Target, a DUF5085 family protein from Ruminococcus: MQITEHQSIHIDNLISYNTNIRYSDILKLTHYISDNIKVLDLTQKDKIIFSEKNHLPDDTVNVNILIPVNEIIPKCEEFDYRPVFHLDNAVIIRHEGNWTEIHNTETVLHEFIENNNFKTVTSSYYIVVRNGNSNSEDCIIDICIGVEAQSHR

Starting nanobody (VHH), numbered sequentially along the chain: QVQLVESGGGVVQPGRSLRLSCAASGSLSSFKKVGWYRQAPGKQRELVASIIVELDVKNYADSVKGRFTISRDNSKNTMYLQMNSLKPEDTAVYYCYASKIIFPIPSLSGDYAYWGQGTQVTVSS

A model of the two together, with the target as the first chain:
Amino acid sequence: MQITEHQSIHIDNLISYNTNIRYSDILKLTHYISDNIKVLDLTQKDKIIFSEKNHLPDDTVNVNILIPVNEIIPKCEEFDYRPVFHLDNAVIIRHEGNWTEIHNTETVLHEFIENNNFKTVTSSYYIVVRNGNSNSEDCIIDICIGVEAQSHR
Amino acid sequence: QVQLVESGGGVVQPGRSLRLSCAASGSLSSFKKVGWYRQAPGKQRELVASIIVELDVKNYADSVKGRFTISRDNSKNTMYLQMNSLKPEDTAVYYCYASKIIFPIPSLSGDYAYWGQGTQVTVSS
């Protein structure tokens, strides 16, 4: 697995959605959202991003899902507006395969961070490059963590 | 077309419970989001609870979290709102709704959503 450093991510104009969901269903939900945004006169302009807030009983997690869109959507019901998503000095690892194995890939990223003495400034963000099939197999997810600028190169 | 009919409203004292039902004349499985709104006199209609049908993802307004529970019975084509620990500020007409979209963008929701006629809930001493 290849890890990239010094990445900056900047995305304007996102819909923010917060909910509780079974961990195994996260990619199904992101896929469902992507499909349903097409019904509106609204264009998803970049990849969906999600982050995990809390783990809850019964393999349930509190997640925040960010959907980059081409228009400003004011707060309405369970959907909110986020003007910008920004990561500085991100370290990134690409997960390819089954969603159920994502923790193995994230462990490699955390070990890289520790071994290189990076100081994290964000939690993990997951960028959905490819959702995979109905069982969340054959997905591509970029795992991104913001770190402090390093003095040694 | 789908018809939605609410029942279970009434007058209750603070601290008591009510259970609202919403029966659908057609298949609720053809909708993307279902739920409950309420409207008190002189106020705008507000979301109470919703379900994204495909994944059974539930959301609640902050004012009702921990007191209200939304549920469905697919075999009866019915959804429910269990309302516990009722307060005077819960007094409103309660509407069930079903929508073919999950995003409540106002310019589109009128063409994609079906509403019940409403049932009155009054919480008073």

All structures and outcomes below are computed predictions, and none is an experimental measurement.

## Design 1: F103K

F103K, in CDR3 of the starting nanobody, is predicted to impair binding severely. In the parent, F103 sits among the nonpolar target residues I15, I33, I37, L40 and F79. Lysine only grazes target C76, E77 and F79, and binder I105 loses its contact with target L40. A charged, flexible side chain probably cannot replace a ring in this hydrophobic pocket. The mutation is discarded.

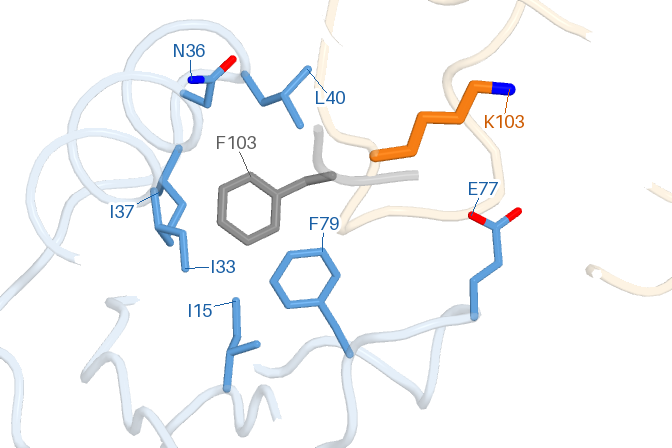
F103K near target I15, I33, I37, L40 and F79, with the old side chain in gray, the new one in orange and target residues in blue. Throughout, dashed lines are the polar contacts of just the one model drawn; only those that persist from model to model count as bonds in the text.

## Design 2: I102K+F103L

With I102K+F103L, predicted binding is greatly reduced. The parent's I102 lies against Y32, I33 and N36 on a target helix, while the variant cannot be placed reliably. Adding a charge there and shrinking the neighboring pocket residue could each be costly, but their effects cannot be separated. The parent is retained.

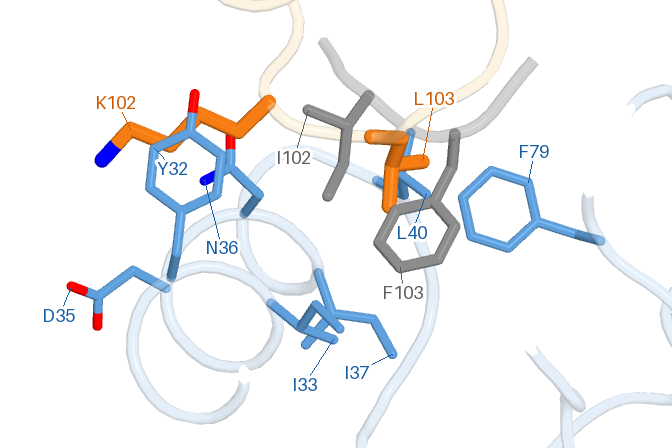
I102K+F103L laid onto the parent's pose, with target Y32, I33, N36, L40 and F79.

## Design 3: L55V+F103H

L55V+F103H is predicted to destabilize the complex strongly, and no dependable pose emerges. In the parent, L55 of CDR2 rests on target K28 and L29. Valine may be too short to reach them, and histidine may be too polar for the pocket occupied by F103. Either could account for the loss, and neither is kept.

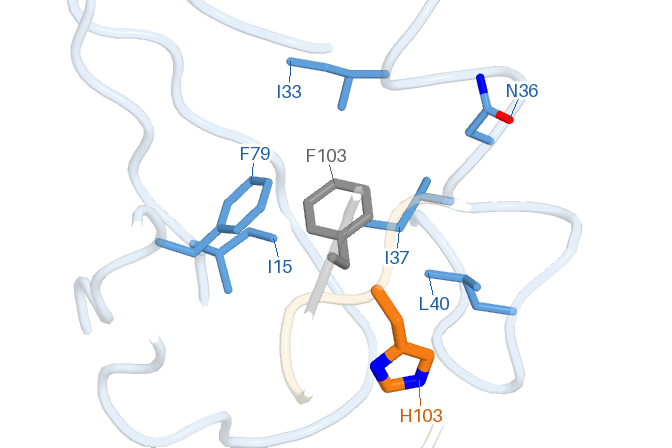
The F103H mutation, with target I15, I33, I37, L40 and F79.

## Design 4: K33R

Predicted binding is sharply reduced by K33R in CDR1. The parent's K33 forms salt bridges with target E77 and E78. Arginine keeps the charge, yet the pose shifts and leaves it only brushing target Y32 and V39. The hydrogen bond from binder S50 to target E78 is lost, as is the contact of binder I52 with target Y32. The bulkier side chain may not fit the original arrangement, and the parent stands.

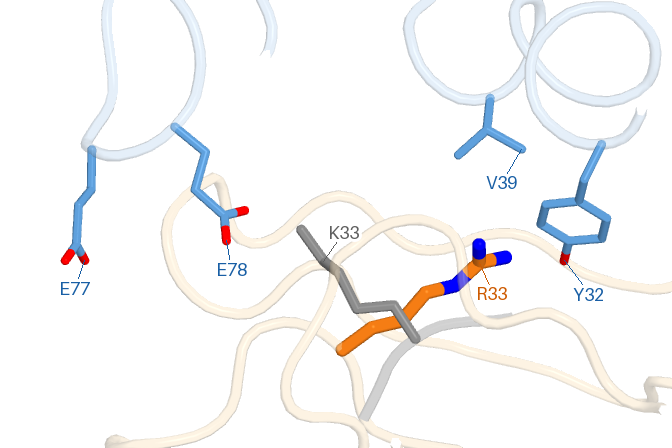
K33R, with target Y32, V39, E77 and E78.

## Design 5: Y112F

Y112F, which removes a hydroxyl from CDR3, leaves predicted binding essentially unchanged. Neither ring makes a persistent target contact, and the loss of a contact between binder V57 and target I21 has little apparent effect. The hydroxyl seems dispensable in this parent, but the mutation offers no advantage and is not adopted.

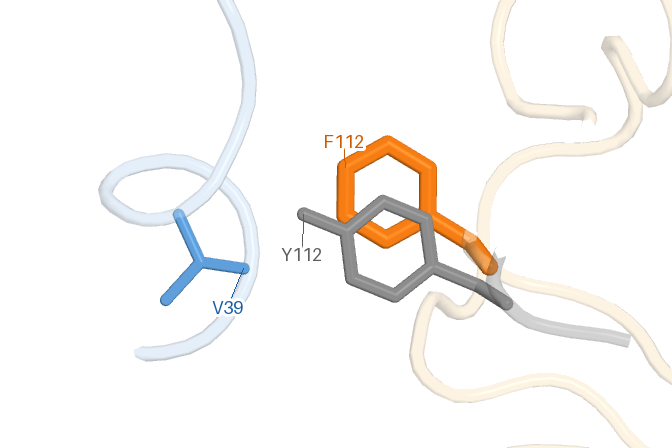
Y112F, with target V39.

## Design 6: K100L

Predicted binding is about the same with K100L. Neither lysine nor leucine at this CDR3 position engages the target consistently, which probably explains why exchanging a charge for a hydrophobic group matters so little. The parent keeps K100.

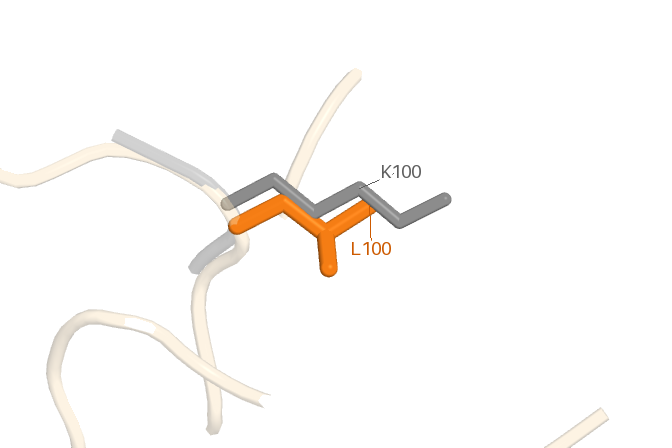
K100L, with no target residue close enough to be drawn.

## Design 7: S50K+L55M

The CDR2 pair S50K+L55M is predicted to impair binding greatly. In the parent, S50 hydrogen-bonds to target E78 and L55 contacts target K28 and L29, but the variant's placement is uncertain. Although lysine complements glutamate in charge, it may be too long for a site that accommodates serine. A contribution from methionine cannot be excluded, and both mutations are dropped.

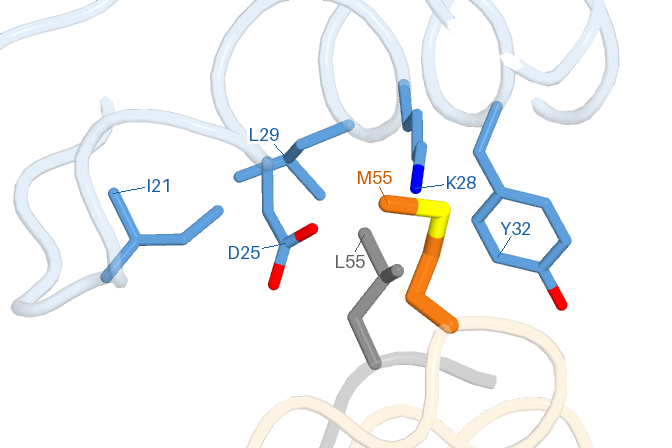
The L55M mutation, with target I21, K28, L29 and Y32.

## Design 8: I101F+I105V

A large reduction in predicted binding follows I101F+I105V, with no trustworthy pose. Both CDR3 isoleucines of the parent touch target L40, and I105 also reaches target L42. Enlarging one and shortening the other may spoil the fit around L40, though the individual effects are unknown. The starting nanobody remains the parent.

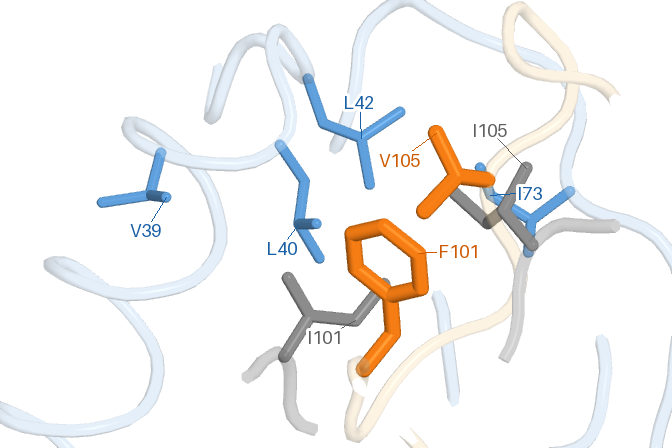
I101F+I105V, with target V39, L40, L42 and I73.

## Design 9: I102L+P104N

I102L+P104N, in CDR3, is predicted to improve binding. L102 preserves the isoleucine's contacts with target Y32, I33 and N36 and adds a backbone hydrogen bond to N36. Whereas P104 lies against target C76, E77 and F79, N104 only skims target L40 and C76. Binder E54 gains a hydrogen bond to target Y32, and binder F103 trades contact with target I33 for N36.

Removing proline's backbone constraint and moving the side-chain branch at position 102 may let the loop settle better against the helix, but neither mutation can be credited alone. This design becomes the parent.

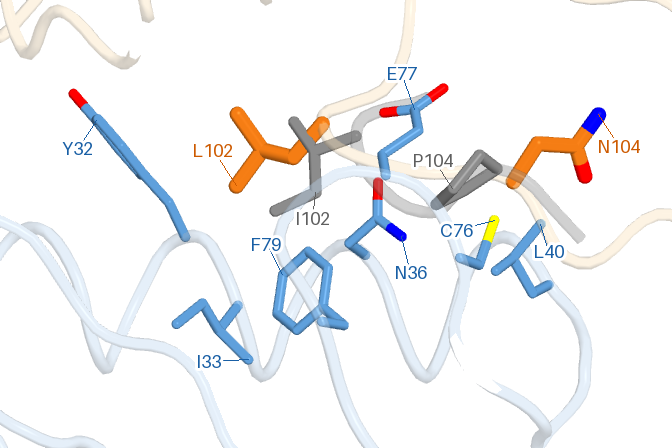
I102L+P104N, with target Y32, I33, N36, L40, C76, E77 and F79.

## Design 10: E54I

E54I, in CDR2, is predicted to destabilize the complex. Isoleucine still touches target Y32 but cannot reproduce the glutamate's hydrogen bond to it. Hydrogen bonds from binder S50 to target E78 and from binder N59 to target Y17 also disappear. CDR3 gains nonpolar contacts with target I33, V39 and F79, which apparently do not compensate. The parent keeps E54.

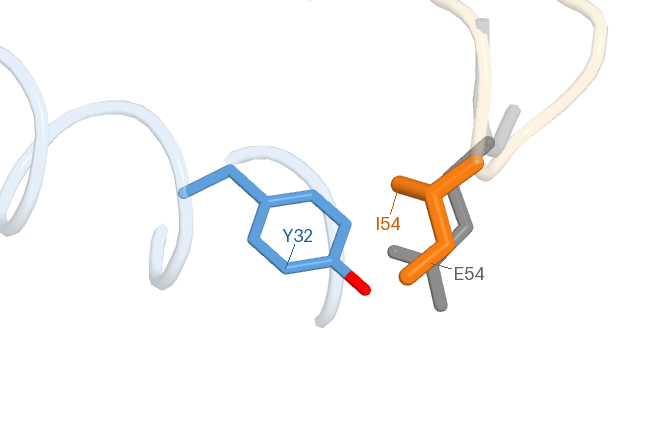
E54I, with target Y32.

## Design 11: L55D+I101Q

For L55D+I101Q, predicted binding is greatly reduced and the pose is unresolved. The parent's L55 contacts target K28, L29 and Y32, and its backbone hydrogen-bonds to target R22. Binder I101 lies at the fringe of target N36, V39 and L40. Both mutations put polar groups beside largely nonpolar surface, a plausible cost that cannot be assigned to either one. Neither is carried forward.

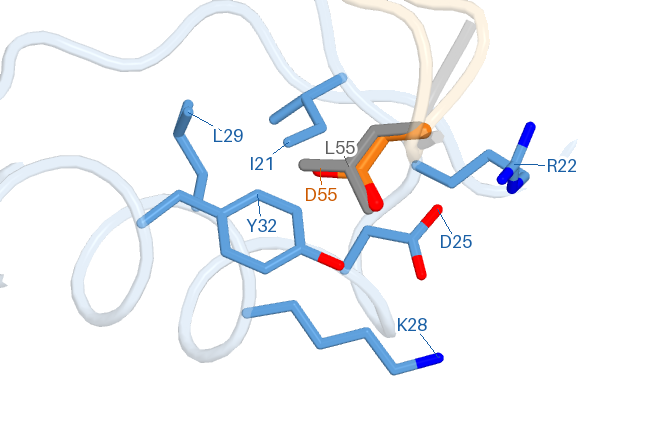
The L55D mutation laid onto the parent's pose, with target R22, K28, L29 and Y32.

## Design 12: I101N

I101N alone is predicted to impair binding severely. Asparagine contacts target L40, which the parent's isoleucine touches only lightly, and new hydrogen bonds link binder K32 to target N36 and binder Y97 to target E78. However, binder S50, E54 and L102 lose their hydrogen bonds to target E78, Y32 and N36, respectively. I101 may therefore help position the loop more than its own light contacts suggest, and it is retained.

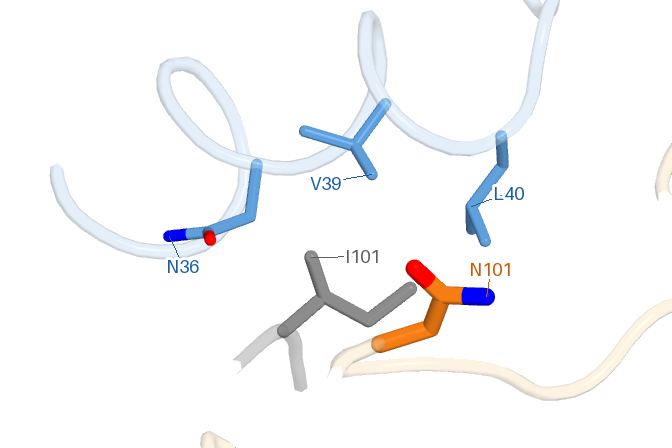
I101N, with target N36, V39 and L40.

## Design 13: Y112T

Predicted binding is reduced with Y112T. In the current parent, Y112 leans on target V39, whereas the shorter threonine makes no lasting contact. Together with the neutral Y112F result in the earlier parent, this suggests that the ring matters more than the hydroxyl. Tyrosine stays.

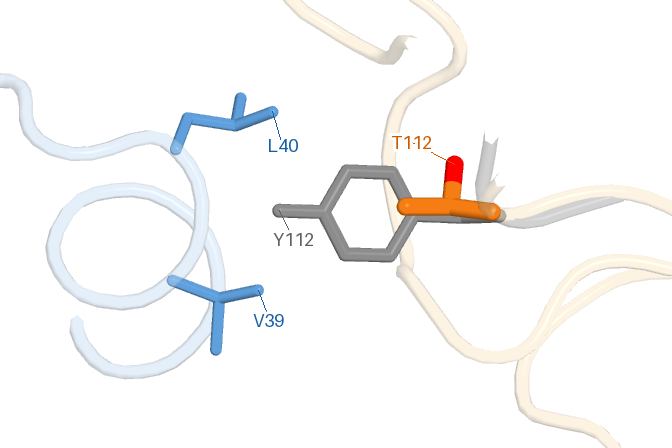
Y112T, with target V39 and L40.

## Design 14: I105L

The isomeric mutation I105L is predicted to impair binding. The parent's I105 contacts target L40, L42 and I73, while leucine keeps the latter two and exchanges L40 for C76. The hydrogen bonds from binder E54 to target Y32 and from binder L102 to target N36 are also lost. Since hydrophobicity is similar, side-chain shape probably matters here. The parent is retained.

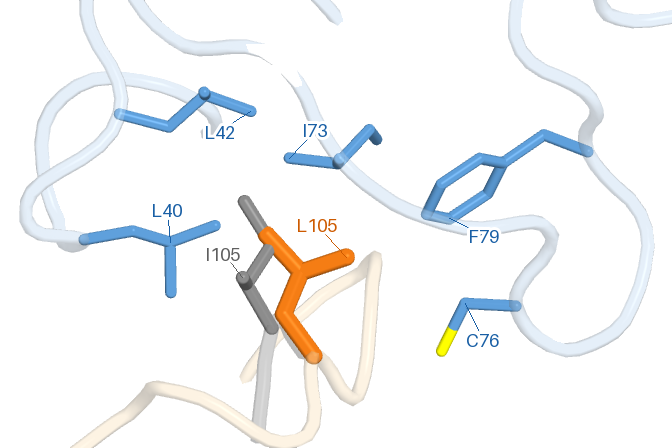
I105L, with target L40, L42, I73 and C76.

## Design 15: K33E

The charge reversal K33E is predicted to stabilize the complex. It removes the salt bridges to target E77 and E78 and places a negative charge near E78. Elsewhere, binder K32 gains a hydrogen bond to target N36, binder I101 contacts target V39, and binder F103 reaches target Y17, while binder E54 and L102 lose their hydrogen bonds to target Y32 and N36.

The local contacts do not explain the gain, since like charges should repel. Together with K33R, the result suggests that positive charge is not what this position requires. This design becomes the parent.

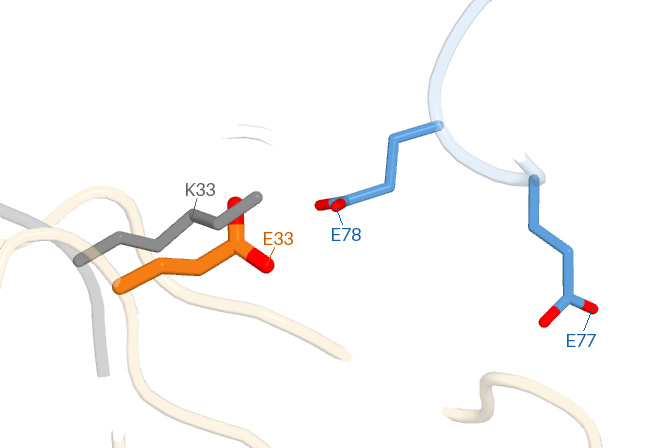
K33E, with target E77 and E78.

## Design 16: L108R

With L108R in CDR3, predicted binding is reduced. Leucine has no steady partner on the target, whereas arginine forms a salt bridge with target E71, hydrogen-bonds to the backbone of target L40 and D41, and lies along L40 and L42. Meanwhile, binder K32 and S50 lose their hydrogen bonds to target N36 and E78, and binder I101 leaves target V39. The new contacts may come at the expense of the established fit, and the mutation is not kept.

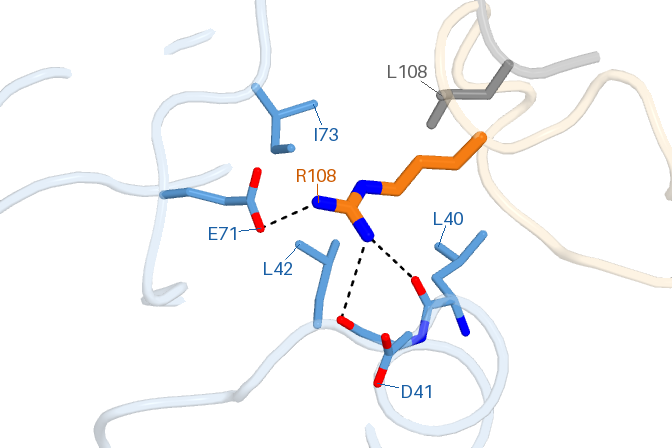
L108R with the parent laid onto the new pose, showing target L40, D41, L42 and E71.

## Final design

The best design overall is design 15, which carries K33E+I102L+P104N. Its predicted binding is greatly improved over the starting nanobody, and its interface is modelled with confidence.

Final sequence: QVQLVESGGGVVQPGRSLRLSCAASGSLSSFKEVGWYRQAPGKQRELVASIIVELDVKNYADSVKGRFTISRDNSKNTMYLQMNSLKPEDTAVYYCYASKILFNIPSLSGDYAYWGQGTQVTVSS

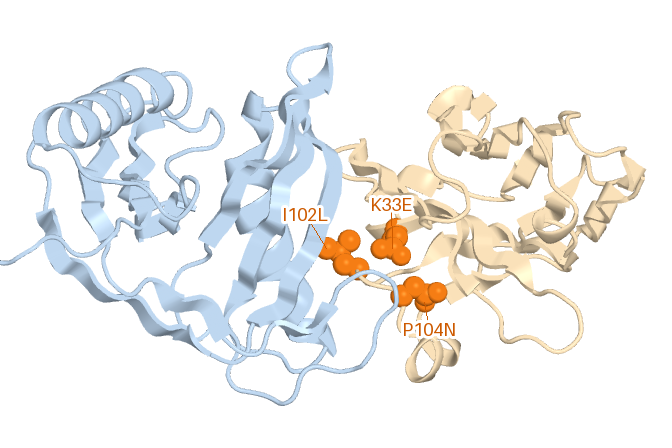
The final complex, with the target in pale blue, the binder in pale orange and the mutated side chains as orange spheres.

## What the predictions favor

The predictions favor a hydrophobic CDR3 against the target's helical face. Binder F103 occupies a pocket lined by target Y17, I33, L40 and F79, and every design replacing it fares far worse, although only lysine is tested alone. Around it, the favored residues are isoleucine at 101 and an aromatic ring at 112, both beside target V39, and isoleucine at 105 against target L40, P74 and C76. Leucine at 102, against target Y32 and N36, and asparagine at 104, with a backbone hydrogen bond to target E78, are supported as a pair.

In CDR2, the favored arrangement keeps a small polar S50 bonded to target E78, glutamate at 54 beside target Y32, and a nonpolar L55 on target K28 and L29. The evidence for S50 and L55 comes only from combined mutations. In CDR1, glutamate at 33 is preferred to lysine, and arginine is strongly disfavored, despite the acidic target loop nearby.

The changes to avoid are a charge in the F103 pocket, a small polar residue at 101, loss of the ring at 112, and added peripheral contacts that disturb the rest of the interface. Even conservative mutations can reduce predicted binding, so side-chain shape and overall fit appear to be better guides than charge complementarity alone.